# Nanobody mutations at the surface of a DUF3006 protein

The target is a DUF3006 domain-containing protein from Gammaproteobacteria, possibly shown as just one of its domains. The site considered here spans strands and adjoining loops.

Target sequence: MKFDMSIDDNYASFIDKESGEAVFVESFDNVDFEVRIGTVTDSQEAGIIRAKTSDELNTKLEEVFRKFKGK

The binder is a 124-residue nanobody with this starting sequence: QVQLQESGGGLEQAGDSLRLSCAASGLTFSKYRMGWFRQAPGKEREFVAYIRSSDSTTYYTNSVKGRFTISRDNAKNTVYLQMNSLKPEDTAVYYCARVDPSGSSRDPASIKYWGQGTQVTVSS

The two are predicted to dock like this:
């Protein structure tokens, strides 16, 4: 799953149609980004990412997603 | 069936405090993010406050920061909105909402489960 959220976005969704896996990201202050992982109908909170740049945000999203899948 | 019921609204004067409650039933309350929205006469329903399910982290719209506090009691299946330093601009019907897994917590179009609303009126 590729993550390409902008640091200026307040909300983003990333859905793998083949696996049904979904990642949802929401921010109120564009510093802390709430991450939820699961499916479009059932997801769980996967933590909060702090990031100052889009590259940092997307790198951390990849890391959080990999850790969630390894469970 | 999911049911949300607000209470605690009323007529207040500017500077007063008021506490809203929202009782939830028909759901596993501790699983869900919860929010408060409001709708002033002639305006669209707007985000007020949001509380996470896992660690109870809170967020607020700018106009209420420092005056309003959202909280939850998972044992009572209840979410609260403590409203301090009320202003006439806070006059609205206040709605409790359950935030769905795939929805934005601040977009009313993402909300499927609303309470009936409770009127808060603040006179100058």
């Amino acid at each position: 799953m590729k993550f390409d959220m902008s640091i200026d976005d307040n909300y983003a969704s990333f859905i793998d149609k083949e696996s049904g896996e979904a990642v949802f990201v929401e921010s109120f202050d564009n510093v802390d980004f709430e991450v939820r992982i699961g499916t479009v109908t059932d997801s769980q909170e996967a933590g909060i990412i702090r990031a100052k740049t889009s590259d940092e945000l997307n790198t951390k999203l990849e890391e959080v997603f990999r850790k969630f899948k390894g469970k | 069936q999911v049911q949300l019921q607000e209470s605690g609204g009323g007529l207040e004067q500017a500077g007063d405090s008021l506490r809203l409650s929202c009782a939830a039933s028909g759901l596993t309350f501790s699983k869900y993010r919860m929010g408060w929205f409001r709708q002033a006469p002639g305006k669209e329903r707007e985000f007020v406050a949001y509380i996470r399910s896992s660690d109870s982290t809170t967020y607020y719209t700018n106009s209420v920061k420092g005056r309003f506090t959202i909280s939850r009691d998972n044992a009572k299946n209840t979410v609260y909105l403590q409203m301090n330093s009320l202003k006439p601009e806070d006059t609205a019907v206040y709605y409790c909402a359950r935030v769905d897994p795939s929805g934005s917590s601040r977009d009313p179009a993402s909300i499927k489960y609303w309470g009936q609303g409770t009127q808060v009126t603040v006179s100058s």

Every structure and binding outcome described here is computed rather than measured. Numbering is sequential along each chain and follows no antibody scheme. All mutations are in the binder, and each step is compared with the template, the best design up to that point. The first template has no reliably predicted pose.

## CDR3 and the neighbouring binding loops

Step 1 changes serine 104 to arginine, serine 105 to alanine and lysine 112 to tyrosine, all in CDR3, and is essentially a non-event for predicted binding. Arg104 rests on target Tyr11, while Ala105 touches target Phe28 and makes a backbone hydrogen bond to target Glu26. Tyr112 finds no lasting partner. These contacts bring no clear advantage, and the template stays.

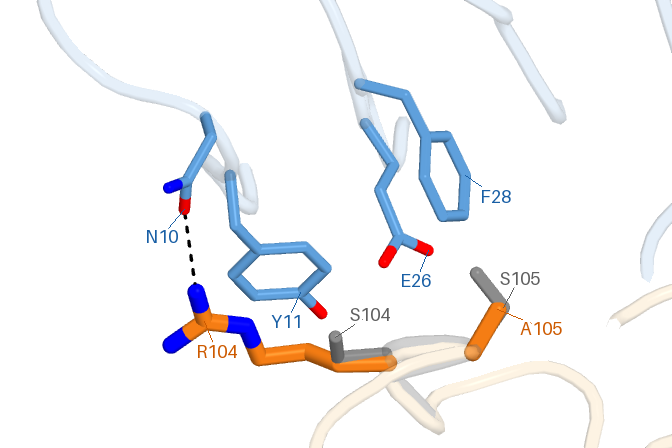
Serine 104 to arginine and serine 105 to alanine near target Asn10, Tyr11, Glu26 and Phe28, with old side chains gray, new ones orange and target residues blue. Dashes in these pictures mark polar contacts in a single prediction; the text goes by what most predictions agree on, which may be fewer bonds.

The step 2 mutant carries lysine 31 to serine (CDR1), tyrosine 59 to methionine (CDR2) and glycine 103 to glutamine (CDR3); predicted binding is diminished. Neither it nor the template docks reliably, so contacts cannot explain the decline.

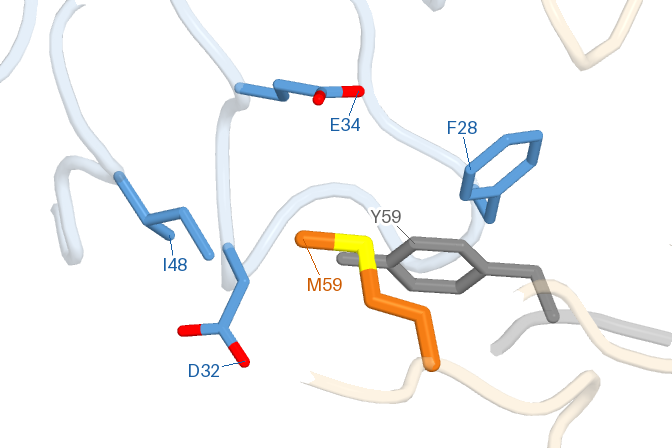
Tyrosine 59 to methionine, with target Phe28, Asp32, Glu34 and Ile48.

In step 3, the expected effect on affinity of serine 102 to proline, glycine 103 to alanine and arginine 106 to lysine is detrimental. The first two mutations restrict the CDR3 backbone, but without a dependable pose the cause remains open.

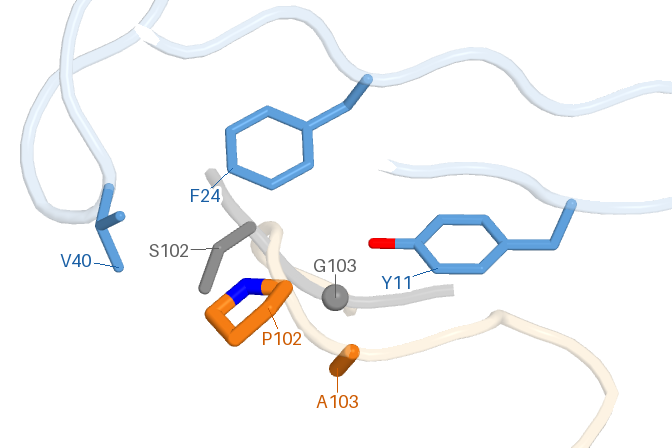
Serine 102 to proline and glycine 103 to alanine, with target Tyr11, Phe24 and Val40.

Step 4 pairs tyrosine 50 to phenylalanine in CDR2 with glycine 103 to asparagine and serine 104 to lysine: modelled binding goes down. Position 50 loses a hydroxyl and CDR3 gains bulk and charge, while the placement stays uncertain.

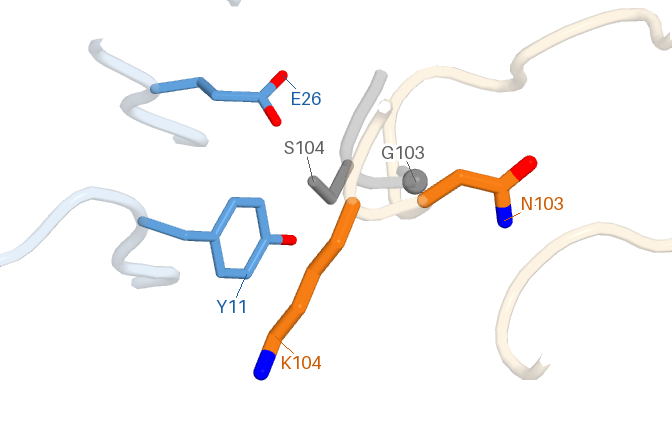
Serine 104 to lysine and glycine 103 to asparagine, with target Tyr11 and Glu26.

Step 5 tests arginine 33 to asparagine, arginine 52 to isoleucine and arginine 106 to methionine; binding drops in the model. Each CDR loses a positive charge, plausibly a handicap against an acidic target, though no reliable pose confirms this.

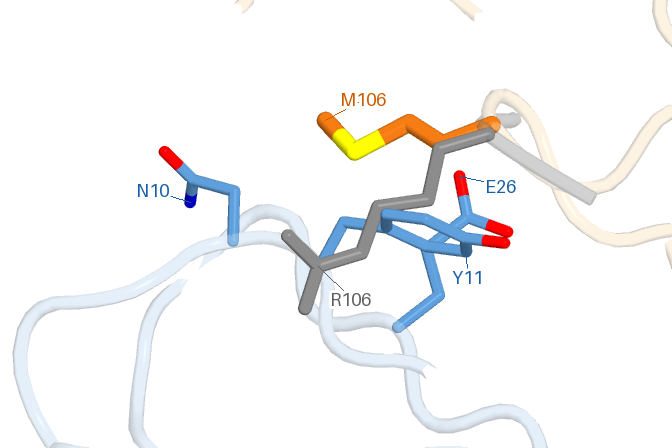
Arginine 106 to methionine, with the old binder laid onto the new pose beside target Asn10, Tyr11 and Glu26.

Step 6 combines aspartate 100 to glutamate, serine 104 to arginine and serine 105 to alanine, and makes little difference to predicted binding. Arg104 and Ala105 repeat their step 1 contacts, and Glu100 has no consistent partner. The starting design remains the template.

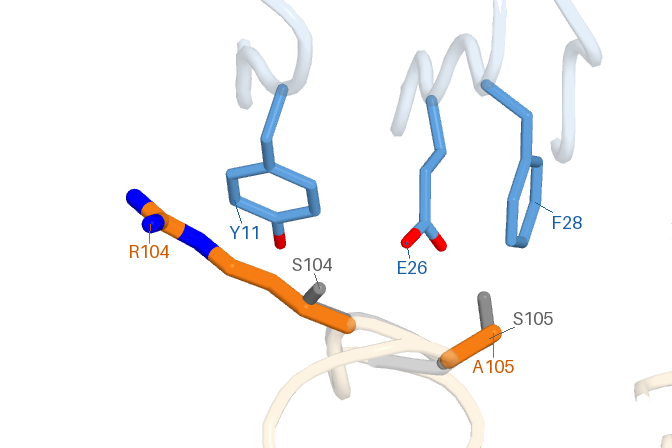
Serine 105 to alanine and serine 104 to arginine, with target Tyr11, Glu26 and Phe28.

The step 7 mutant has lysine 31 to tyrosine and arginine 106 to isoleucine; computed binding is diminished. Positive side chains give way to more hydrophobic ones, but the docking is too uncertain to interpret.

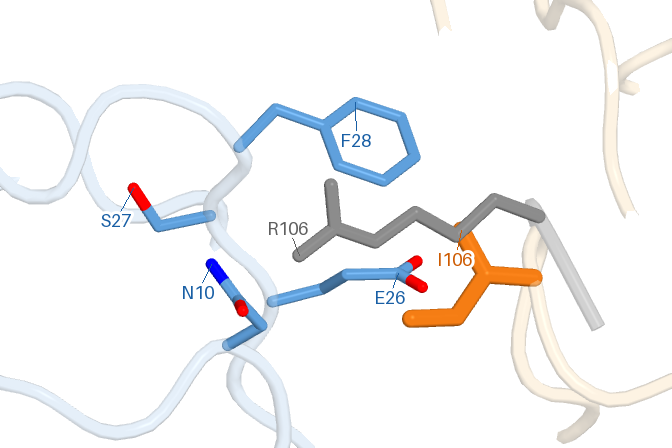
Arginine 106 to isoleucine, with target Asn10, Glu26, Ser27 and Phe28.

## The surface around target Glu26, Phe28 and Glu34

In step 8, the expected effect of threonine 28 to isoleucine (CDR1), tyrosine 59 to histidine and serine 105 to alanine is beneficial. Where the template has no settled pose, His59 now lies against target Phe28 and hydrogen bonds to target Glu34; its polar ring suits adjacent aromatic and acidic partners. Ala105 again bonds to target Glu26 through its backbone, and binder Ile28 makes no persistent contact. No single mutation can be credited, and all three enter the template.

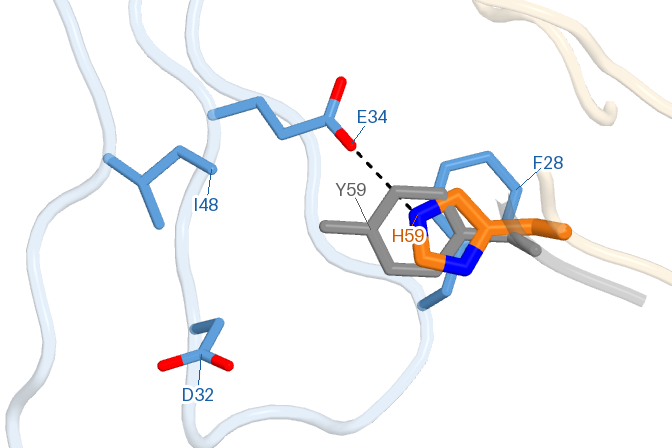
Tyrosine 59 to histidine, with target Phe28, Asp32, Glu34 and Ile48.

Step 9 introduces lysine 31 to serine, serine 104 to glycine and arginine 106 to glycine: predicted binding goes down sharply. In the template, Lys31 forms a salt bridge with target Asp42, and Ser104 touches target Tyr11 and hydrogen bonds to target Glu26. Arg106 lies on target Phe28 and bonds to the target's Asn10 and the backbone of its Ser27 and Phe28. Trimming these side chains together probably explains why no reliable pose remains.

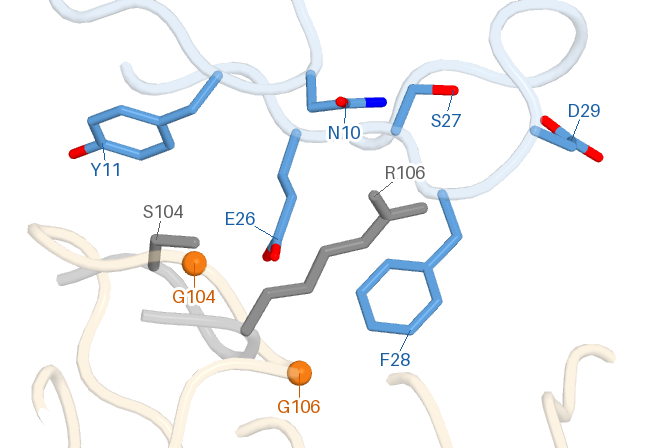
Arginine 106 and serine 104 to glycine, with target Asn10, Tyr11, Glu26, Ser27, Phe28 and Asp29.

Step 10 tests histidine 59 to isoleucine, serine 104 to histidine and arginine 106 to alanine; modelled binding drops, and the docking becomes uncertain. Isoleucine cannot reproduce the hydrogen bond to target Glu34, alanine lacks arginine's reach, and histidine may fit poorly where serine meets target Glu26.

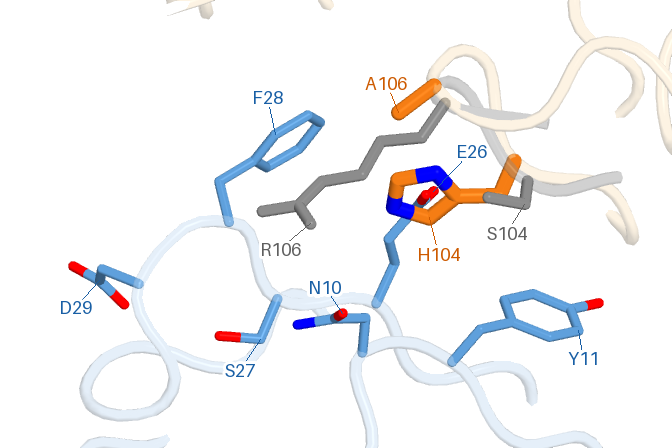
Arginine 106 to alanine and serine 104 to histidine, laid onto the template's pose near target Asn10, Tyr11 and Glu26 to Asp29.

Step 11 changes proline 101 to leucine, glycine 103 to leucine and serine 104 to glycine, a large loss for predicted binding. The template's Pro101 sits against target Thr41 and Asp42, and its Gly103 only grazes target Tyr11 and Glu26. The mutant has no settled pose, perhaps because added bulk and the missing Ser104 hydroxyl disturb the loop's fit.

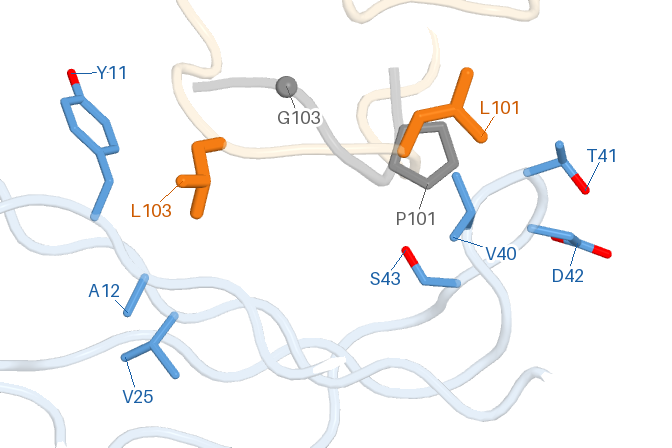
Proline 101 and glycine 103 to leucine, with target Tyr11, Ala12, Val25 and Val40 to Ser43.

## CDR2 and the acidic side chains

The step 12 mutant carries arginine 52 to asparagine and aspartate 55 to serine in CDR2, plus arginine 106 to lysine; predicted binding is enhanced. Arg52 had packing with target Glu34 and Ile48 and salt bridges to target Glu34 and Glu45, whereas Asn52 simply hydrogen bonds to Glu45. Ser55 makes no stable contact, but removes a negative charge near that same glutamate. Lys106 stays on target Phe28, exchanging arginine's hydrogen bonds for a backbone bond to target Glu26. Relief of repulsion may outweigh the lost salt bridges, although no variant isolates it. This mutant becomes the template.

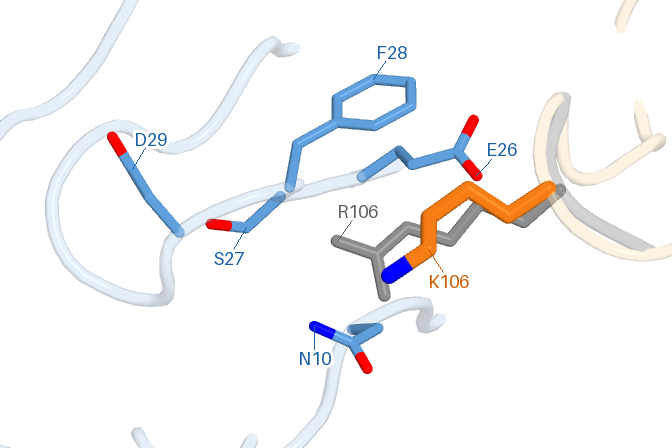
Arginine 106 to lysine, with target Asn10, Glu26, Ser27, Phe28 and Asp29.

In step 13, the expected effect of lysine 31 to glutamine, arginine 33 to aspartate and tyrosine 50 to histidine is strongly detrimental. The template's Lys31 and Arg33 form salt bridges with target Asp42 and Glu26, respectively, with Arg33 also lying against the like-charged target Arg36. Tyr50 touches target Phe28 and hydrogen bonds to target Glu34. Losing the salt bridges and placing an acid near Glu26 could explain why the pose dissolves.

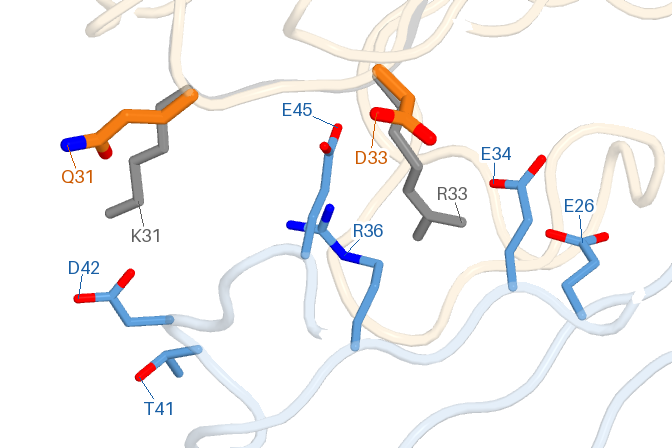
Lysine 31 to glutamine and arginine 33 to aspartate, laid onto the template's pose near target Glu26, Glu34, Arg36, Thr41, Asp42 and Glu45.

## CDR3 between target Tyr11 and Asp42

Step 14 makes tyrosine 50 to tryptophan, serine 102 to arginine and glycine 103 to asparagine: computed binding goes down steeply. The template's Ser102 sits against target Phe24 with its backbone bonded to target Tyr11, which Gly103 just brushes. Every replacement is larger, and tryptophan lacks the hydroxyl available to target Glu34. Either factor may contribute to the loss of a reliable pose.

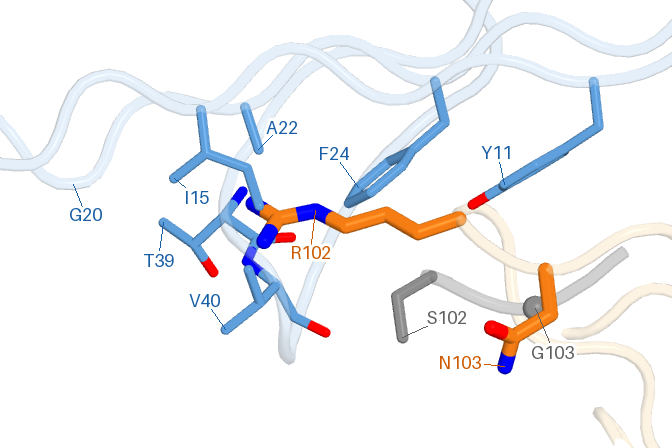
Serine 102 to arginine and glycine 103 to asparagine, laid onto the template's pose near target Tyr11, Ile15, Phe24, Thr39 and Val40.

Step 15 tests valine 99 to proline and proline 101 to valine; binding rises greatly in the model. Pro101 touches only target Thr41 in this template, whereas Val101 lies along target Val40, Thr41 and Asp42 and makes a backbone hydrogen bond to target Arg36. Gly103 also gains a backbone bond to target Tyr11. Position 99 has no regular contact before or after, so moving the proline may help by reshaping the loop. Both mutations are carried forward.

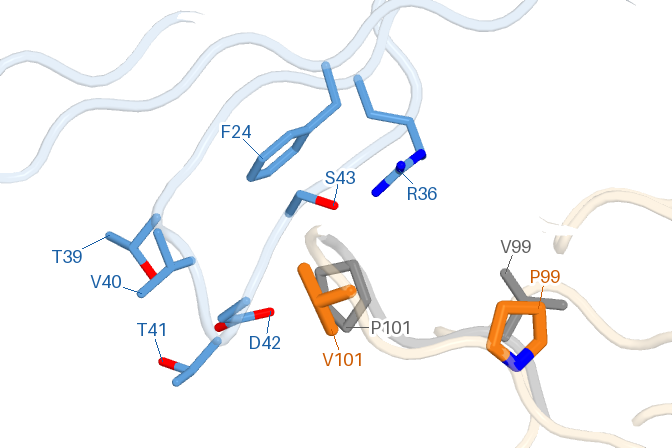
Proline 101 to valine and valine 99 to proline, with target Phe24, Arg36 and Thr39 to Ser43.

Step 16 changes tyrosine 50 to aspartate, asparagine 52 to aspartate and serine 102 to threonine, a major loss for predicted binding. The template's Tyr50 contacts target Phe28 and Glu34, and its Asn52 now rests against target Glu45. Acids at these positions would probably be repelled by the glutamates. Threonine adds a branch where Ser102 meets target Phe24 and Val40, but with no dependable pose its share is unknown.

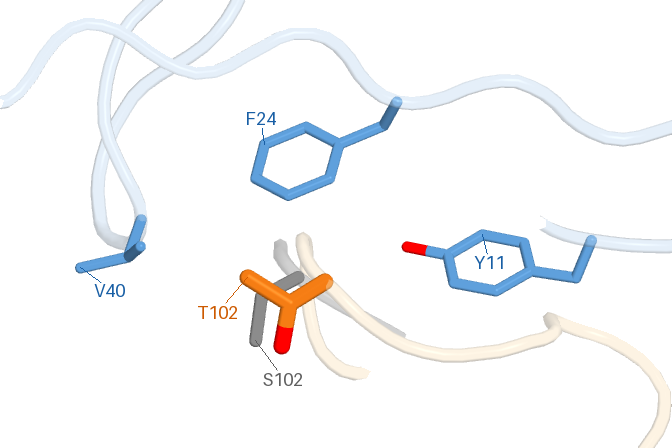
Serine 102 to threonine, laid onto the template's pose near target Tyr11, Phe24 and Val40.

The step 17 mutant has threonine 57 to histidine in CDR2, serine 102 to arginine and glycine 103 to arginine; modelled binding is diminished. Position 57 shifts its packing from target Glu34 to target Ile48. Both arginines keep the backbone bonds to target Tyr11, and Arg102 still touches target Phe24 and Val40. However, Val101 loses its packing along target Val40 to Asp42, suggesting that the long side chains are accommodated at a neighbour's expense.

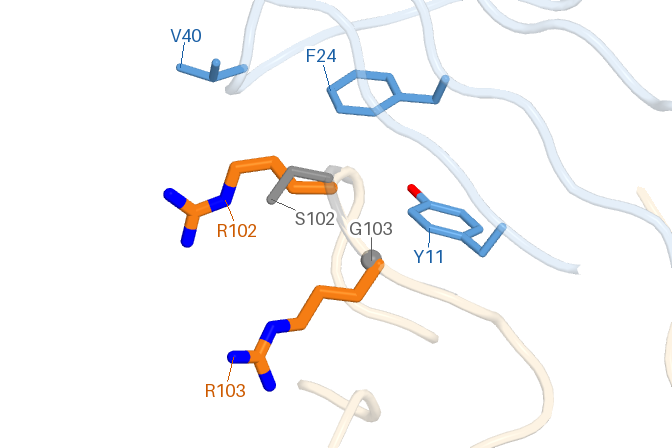
Serine 102 and glycine 103 to arginine, with target Tyr11, Phe24 and Val40.

## Binder position 33 and the surrounding contacts

In step 18, the expected effect of arginine 33 to tryptophan, serine 53 to asparagine and lysine 106 to tryptophan is severely detrimental. Trp33 cannot supply the salt bridge to target Glu26. Asn53 may disturb the bonds that CDR2's Ser53 makes to target Glu45 through side chain and backbone, and Trp106 brings a bulky ring where lysine meets target Phe28. The mutant cannot be placed reliably.

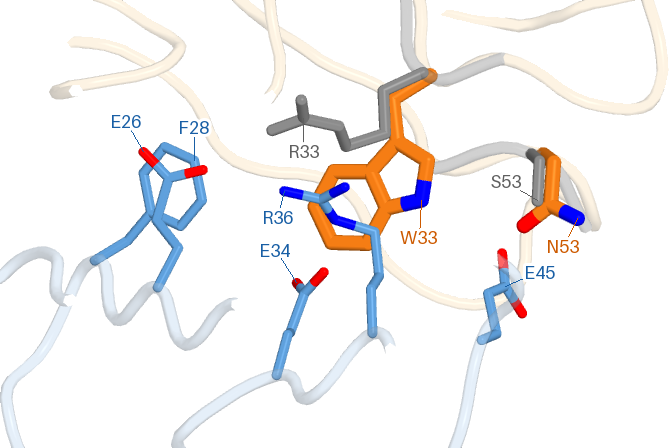
Arginine 33 to tryptophan and serine 53 to asparagine, laid onto the template's pose near target Glu26, Phe28, Glu34, Arg36 and Glu45.

Step 19 introduces arginine 33 to glutamate, serine 102 to leucine and lysine 106 to valine: predicted binding goes down sharply, leaving no settled pose. Glu33 would face target Glu26 with a like charge, and any attraction to target Arg36 appears insufficient. Leu102 may crowd target Phe24 and Val40, while Val106 may fall short of target Phe28.

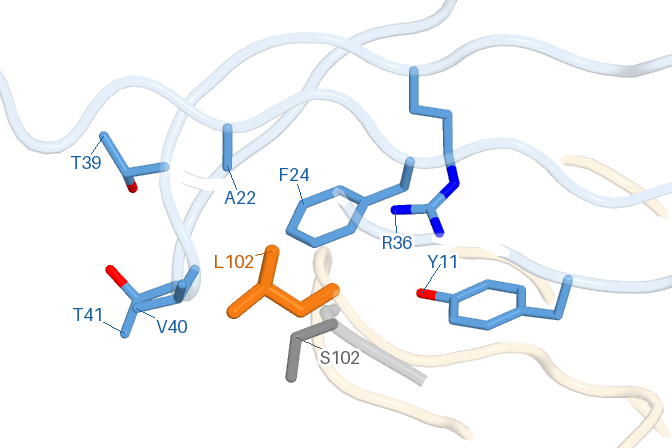
Serine 102 to leucine, laid onto the template's pose near target Tyr11, Phe24, Arg36 and Thr39 to Thr41.

## The interface as a whole

The best design is the step 15 mutant, which also carries the mutations of steps 8 and 12. Its interface is modelled with confidence, and it is predicted to bind far better than the start.

Final sequence: QVQLQESGGGLEQAGDSLRLSCAASGLIFSKYRMGWFRQAPGKEREFVAYINSSSSTTHYTNSVKGRFTISRDNAKNTVYLQMNSLKPEDTAVYYCARPDVSGSAKDPASIKYWGQGTQVTVSS

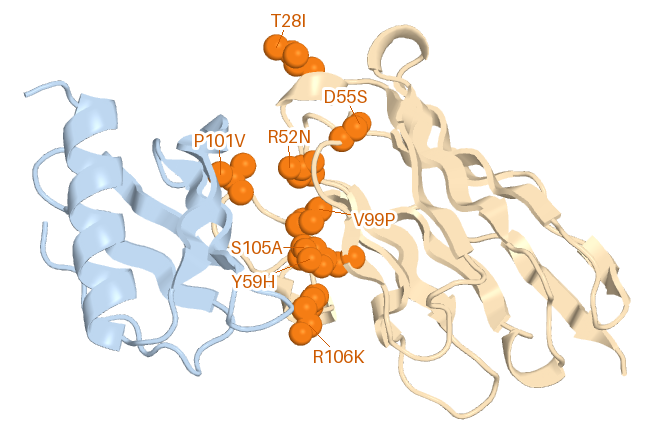
The whole final complex, with the target pale blue, the binder pale orange and side chains that differ from the start as orange spheres.

The predictions favor positive side chains at binder positions 31 and 33, opposite target Asp42 and Glu26. Target Phe28 is covered by the rings of framework Phe47 and CDR2's Tyr50 and His59, together with the long side chain of Lys106. Elsewhere CDR2 is best neutral and polar: Tyr50 and Thr57 meet target Glu34, while Asn52, Ser53 and Ser54 gather around target Glu45.

In CDR3, they favor Pro99 with Val101, the latter against the target's Val40 to Asp42, followed by small residues at 102 to 105. This stretch bonds largely through its backbone to target Arg36, Tyr11 and Glu26, with Ser104 adding a hydroxyl for Glu26.

Because mutations arrive in groups, the cautions are inferences. The predictions argue against acids at binder positions 33, 50, 52 and 55, added bulk at 102 and 103, glycine at 104, and loss of the positive side chains at 31, 33 and 106.